# Side-chain swaps at a minibinder interface with NADH dehydrogenase assembly factor 3

The target is NADH dehydrogenase [ubiquinone] 1 alpha subcomplex assembly factor 3 from Rhodospirillales, possibly a single domain of it: MSLDISPEIPVGRQIIQRYGECRFVISELLYKCPVVVFSNKTNIWDVTLLPNDESILGLIPIILDEGHVDLLLLGCGEVISPLTENIRSEFKKKNIIVENMDTGAACRTFNVLIAEDRRVAAALIPVN

The starting design is a 90-residue minibinder: SLSKFFKEQERLFKRAFEIFKSFDEEEKEKAKKMMKKLLKKFRKKLKKLDDDDDEDMEERIMLSLFIAFLKFLLSNGKGYSEDFFDFKLR

Predicted starting complex, target first:
């Protein structure tokens, strides 16, 4: 439905088309669980809807396995949750900036940055 | 900082879009000329930044968001769906 959101996104790149009702539509595929979205694929993120610090830090090896990511957008639910300086420091050690925001903001920002060829990933918790 | 920027950027972009839509045709044309100049300046600056230089990372991201927003305004909101800032299953 919403694939015309950004006609400038290159073919083969992931596009987050819809979110809400505890699901995502990403590049025509339906996900009813947390996900990590990269430029070229989407993985299941095996966490609860209220991830703790360990679950967030667990994203580091997942991201490193997928290649060079400069920015991780953390869509942490319907409202912004604080991100500790310890978490930011651990990502920074791997040259990854992490920014937390509500899930909708993360979806929108991901699409924009992918369209501008930035090396971005989004870790998303579904929202209602 | 980048965190502060992300916290405010969607609200500010949405506000700027509403202001742009309120302009008459003369005002829109004047604003579009300015936006084209800014877009050219930002693209030139972005090309000078090294994609692998960590010191430039935040600036690359911020410039990319500004470039995207200028392109959105120059298209009168076309090129992005109407839910660019608020898409959700409805």

The site centers on a target helix bearing R108, V112, L113 and E116, with neighboring strands and loops. Binder helices 1 and 3 cover much of it, while the binder's tail runs alongside target Y19. All structures, and all verdicts on whether binding rises, falls or holds, come from computation rather than measurement. Each mutant is compared with the parent, the best design up to that point. Swaps always refer to binder residues.

## The tail and the helix contacts

D86→E/K88→Y alters the tail, where D86 grazes target Y19 and R108, and K88 lies against target Y19 and G20 and hydrogen-bonds to the target's N128 backbone. The mutant is a poorer predicted binder. E86 finds no lasting partner, Y88 only brushes target R108, and binder L89 slips off target R18 and Y19, suggesting a loosened tail.

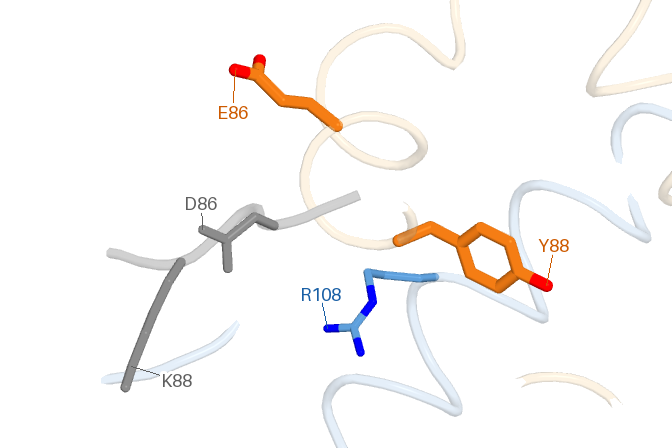
D86→E/K88→Y near target R108, with the old binder laid onto the new pose; in all close-ups old side chains are gray, new ones orange and target residues blue. These views use one predicted model apiece and draw its polar contacts as dashes; the text goes by what most predictions agree on, which may be fewer bonds.

S3→A removes a helix 1 hydroxyl where the binder hydrogen-bonds to target R88 and E99. The swap is predicted to be strongly deleterious. Alanine hardly reaches target E99, so those bonds probably anchor the start of the helix.

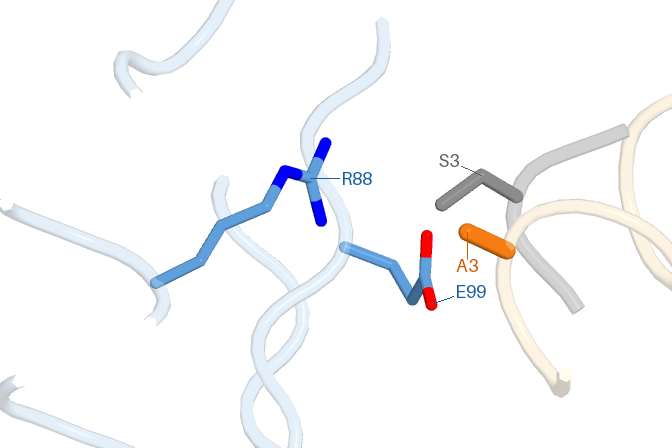
S3→A with target R88 and E99.

In S64→D/L89→E, the helix 3 serine touches target E116 and hydrogen-bonds to target R118, while the tail leucine contacts target R18, Y19 and R23 and pairs backbones with Y19. This is a much poorer predicted binder. D64 forms a salt bridge with target R118, but E89 disengages. Losing that tail contact may contribute, although the swaps are not separated.

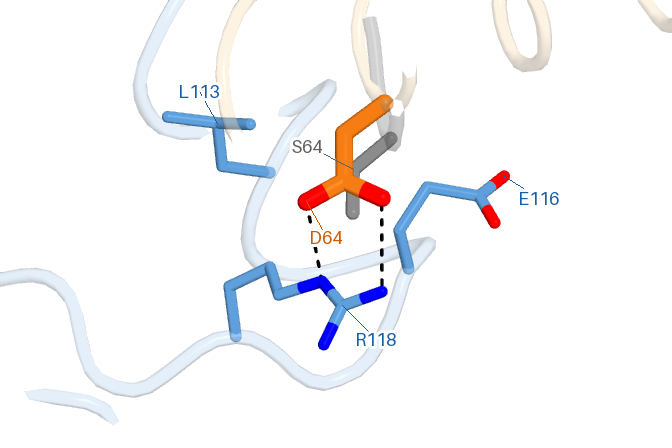
S64→D with target L113, E116 and R118.

N76→Y/F87→L changes a loop residue without steady target contacts and a tail residue that rests on target R108 and bonds through the backbone to target Y19. The pair is predicted to be beneficial, and this mutant becomes the parent. Y76 makes no lasting contact either, whereas L87 pairs backbones with target Y19 and nestles among target Y19, C107 and R108. Leucine may fit better here, but neither swap is tested alone.

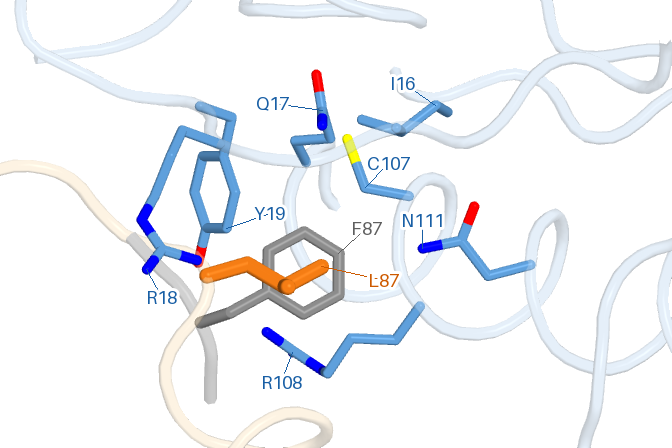
F87→L among target residues including Y19, C107 and R108.

## Helices 1 and 3 along the target helix

A68→I enlarges a helix 3 residue lying against target V112. The predicted effect is severely deleterious. No reliable binding arrangement emerges, plausibly because a branched side chain cannot fit where the helices approach so closely.

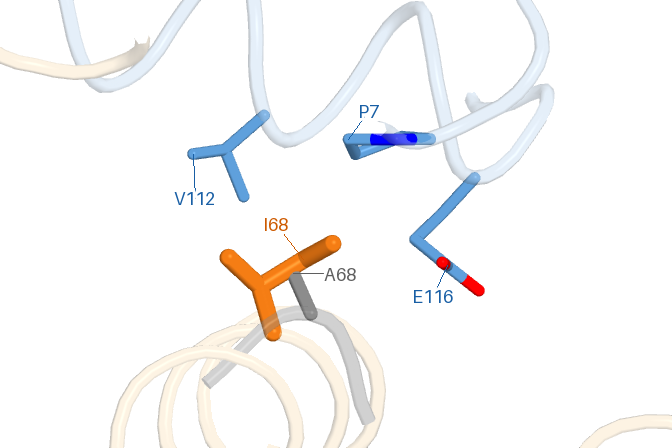
A68→I with target P7, V112 and E116.

Q9→T shortens a helix 1 side chain hydrogen-bonded to target T109. The swap is predicted to be neutral, and the parent stays. Threonine loses the bond, which therefore seems dispensable.

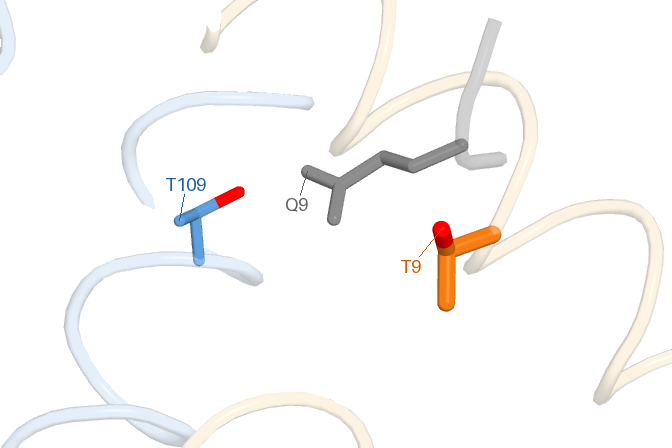
Q9→T with target T109.

E10→R reverses the charge of a helix 1 residue that touches target A105 and forms a salt bridge with target R108. Predicted binding is essentially unchanged, and the swap is not kept. R10 now places like charge near target R108. The bridge may be worth little, or a new hydrogen bond from binder K88 to the target's N128 backbone may compensate.

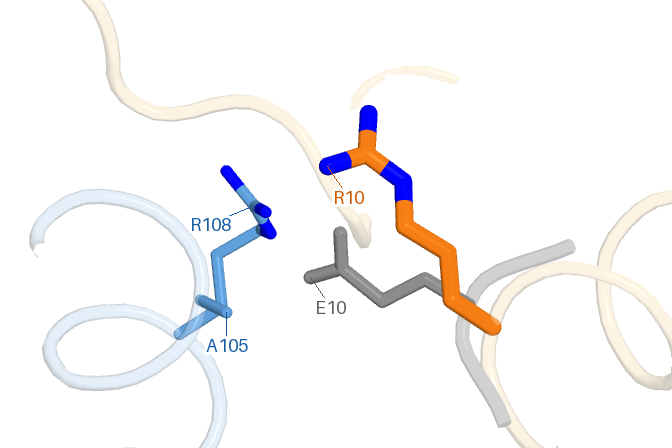
E10→R with target A105 and R108.

E10→L/L89→H replaces the same glutamate along with the tail leucine, which here spans target R18 through E21 and R23. The result is a far poorer predicted binder. L10 loses contact, and H89 only skims the target, without backbone pairing. Since position 10 tolerates charge reversal, suspicion falls on H89, though without proof.

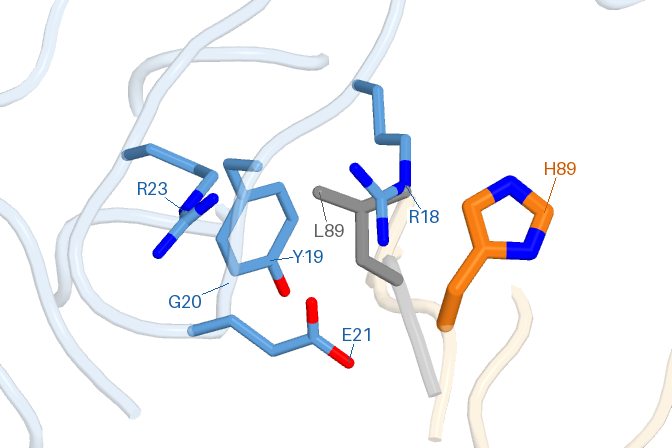
L89→H with target R18, Y19, G20, E21 and R23.

F72→M replaces a helix 3 ring resting on target P7 and V112. This mutant is a better predicted binder and takes over as parent. M72 only grazes target V112, so added contact does not explain the gain; a flexible side chain might ease crowding.

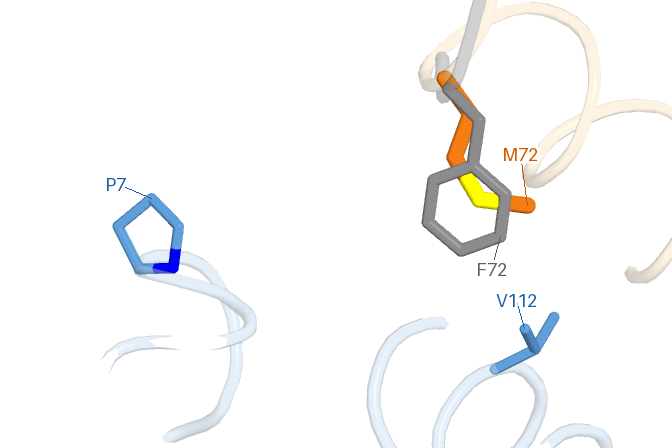
F72→M with target P7 and V112.

S64→D/F85→W changes the serine bonded to target R118 and a helix 4 residue that brushes target R108. Together they are predicted to be strongly deleterious. W85 settles against target R108 and D64 bridges to target R118, but D64 also approaches the acidic target E116, and binder L46 and D50 lose R118. Both D64 mutants fare badly, which suggests, without isolating it, that acid is unwelcome here.

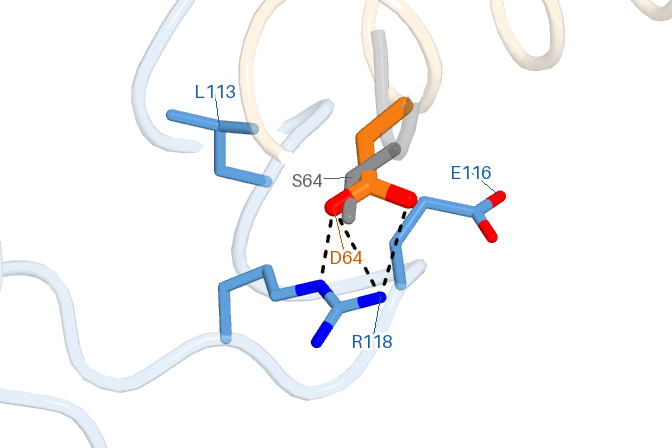
S64→D with target L113, E116 and R118.

S75→K lengthens a helix 3 residue with no persistent target contact. It yields a much poorer predicted binder. Lysine gains no partner and the binder docks differently, for reasons the contacts do not reveal.

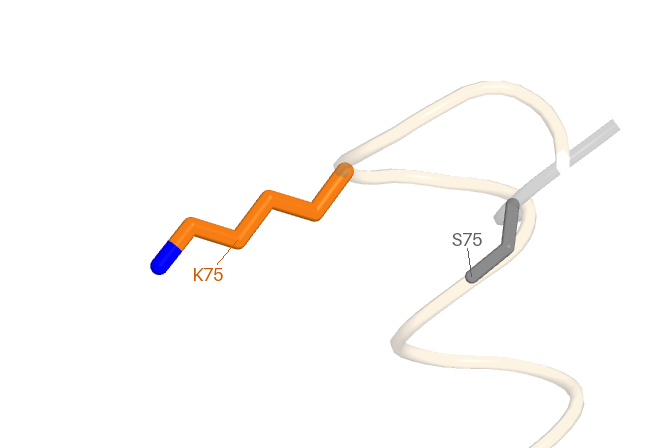
S75→K, with the old binder laid onto the new pose and no target residue near enough to draw.

L65→F/A68→G acts on helix 3, where L65 touches target L113 and A68 touches target V112 and E116. The combination is predicted to be beneficial and is carried forward. F65 spreads across target T109, V112 and L113, G68 makes only glancing contact, and binder L2 and S3 gain backbone hydrogen bonds to target E99. The ring may fill the hydrophobic surface while glycine leaves room, but their shares are unknown.

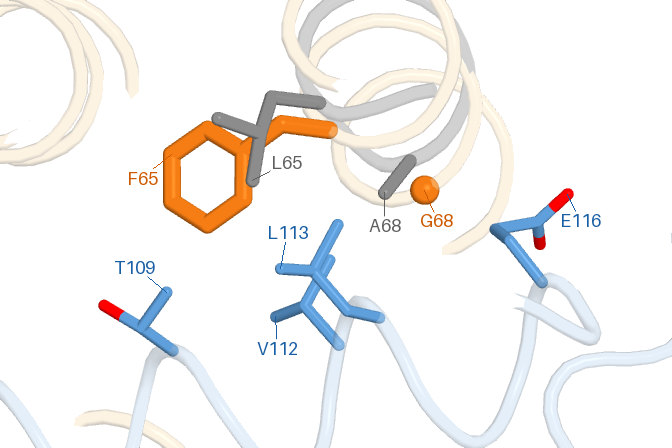
L65→F/A68→G with target T109, V112, L113 and E116.

## Helix 4 and the interface margins

K14→R/D83→K alters residues in helices 1 and 4, neither in steady contact with the target. The mutant is a better predicted binder and becomes the parent. The new side chains also stay clear, but binder L39, R43 and K71 gain contacts with target I5, D4 and S6, respectively. Any benefit is probably indirect.

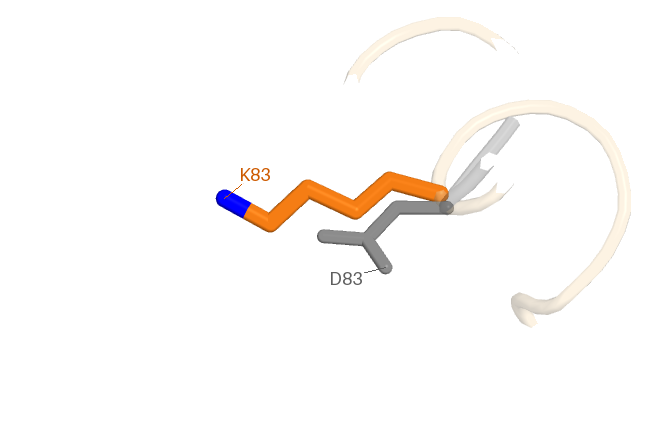
D83→K, with no target residue near enough to draw.

F84→Y/L87→I changes a helix 4 ring lying on target R108 and V112, and the tail leucine beside target Y19, C107 and R108. The predicted effect is neutral, so the parent is retained. Y84 shifts to target P7, I9 and N111, hydrogen-bonding to the P7 and I9 backbones, while I87 keeps the pairing with target Y19. Binder F85 now covers target R108 and V112, perhaps making this an even exchange.

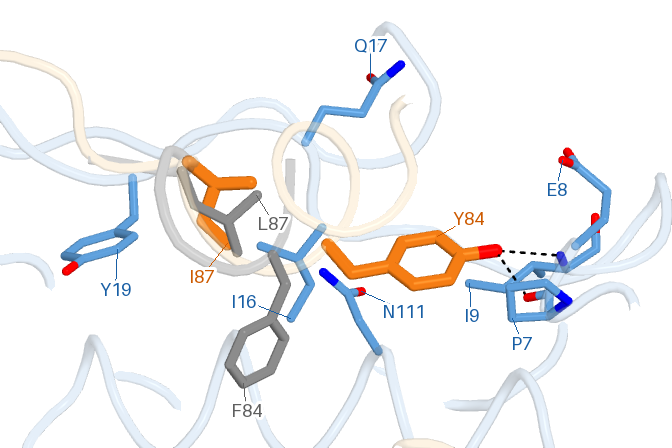
F84→Y/L87→I among target residues including P7, I9, Y19 and N111.

In S1→F/M57→R, the first residue brushes target E99 and the helix 3 methionine lies on target D70 and I97. The pair is predicted to be markedly deleterious. R57 adds a salt bridge to target D70 and hydrogen bonds to target N95, but F1 makes no lasting contact, and binder L2 and S3 lose bonds to target E99 and N100, respectively. Disturbing this anchor may outweigh the gains.

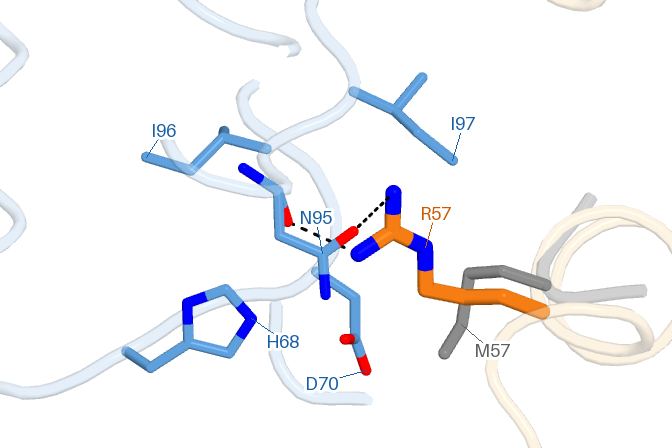
M57→R among target residues including D70, N95 and I97.

## The hydrophobic center and its neighbors

E10→Q/F84→L modifies the glutamate bridged to target R108 and the ring over target R108 and V112. This makes a poorer predicted binder. Q10 hydrogen-bonds to target A105, R108 and T109, and L84 keeps the ring's partners, but binder F6 loses target M101 and binder L2 its bond to target E99. Helix 1 may sit less well, though neither swap can be singled out.

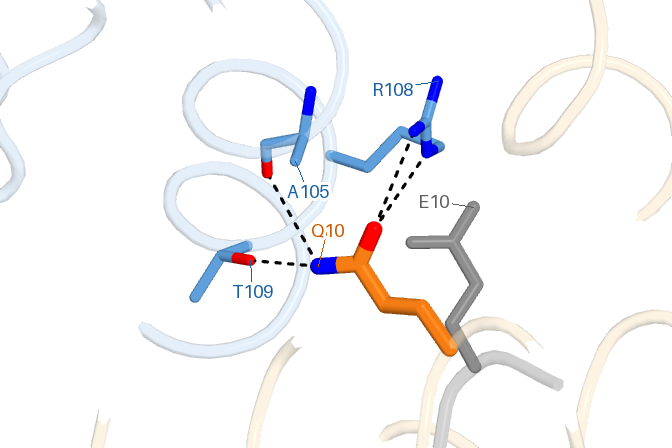
E10→Q with target A105, R108 and T109.

F6→L/M72→E replaces a helix 1 ring set among target L71, M101, T109 and L113, and the methionine now touching target P7. The mutant is a far poorer predicted binder. L6 reaches only target M101 and T109, E72 scarcely meets target P7, and binder F65 loses target L113. An underfilled hydrophobic center and a charge beside proline are both plausible causes.

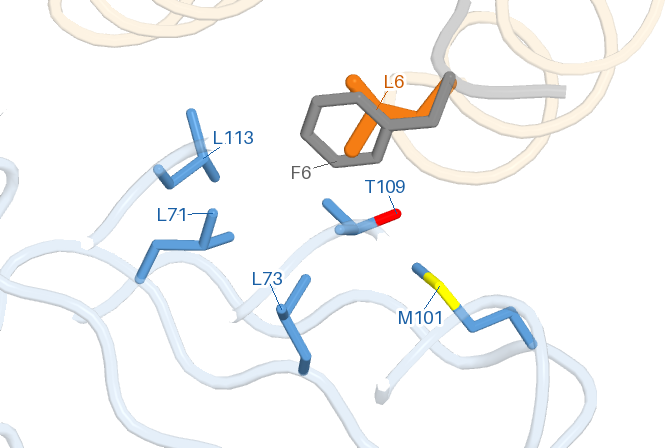
F6→L with target L71, L73, M101, T109 and L113.

## What the target favors

The best design carries K14→R/L65→F/A68→G/F72→M/N76→Y/D83→K/F87→L. It is a far better predicted binder than the start, with a confidently modelled interface: SLSKFFKEQERLFRRAFEIFKSFDEEEKEKAKKMMKKLLKKFRKKLKKLDDDDDEDMEERIMLSFFIGFLKMLLSYGKGYSEKFFDLKLR

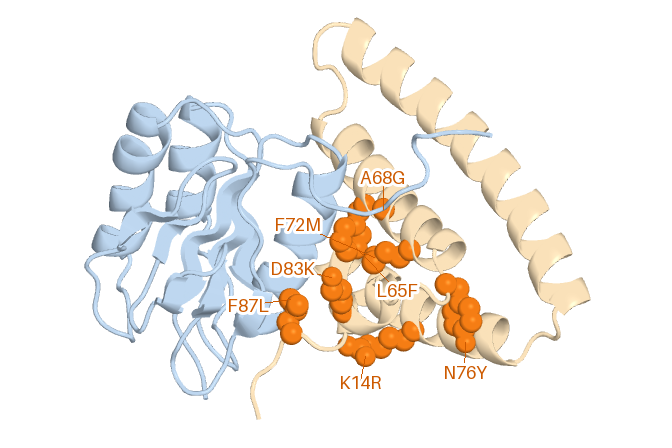
The final complex, with the target pale blue, the binder pale orange and side chains that differ from the start as orange spheres.

The predictions favor large hydrophobic side chains over target L71, M101, T109, V112 and L113, supplied by binder F6 and F65 with I61 alongside. Binder position 68 does best small, position 72 prefers methionine to phenylalanine, and position 3 calls for a hydrogen-bonding side chain, here serine, facing target E99.

In the tail, the models favor backbone pairing with target Y19, an aliphatic residue at binder position 87 and leucine at 89. With evidence only from paired swaps, they also favor a neutral serine at binder position 64 and an aromatic ring at 84. Binder positions 9 and 10 appear more forgiving.

The changes to avoid are alanine at binder position 3, bulk at 68 and lysine at 75, and probably acid at 64 or polar replacements at 89. New salt bridges and hydrogen bonds do not reliably improve predicted binding when established contacts are lost with them.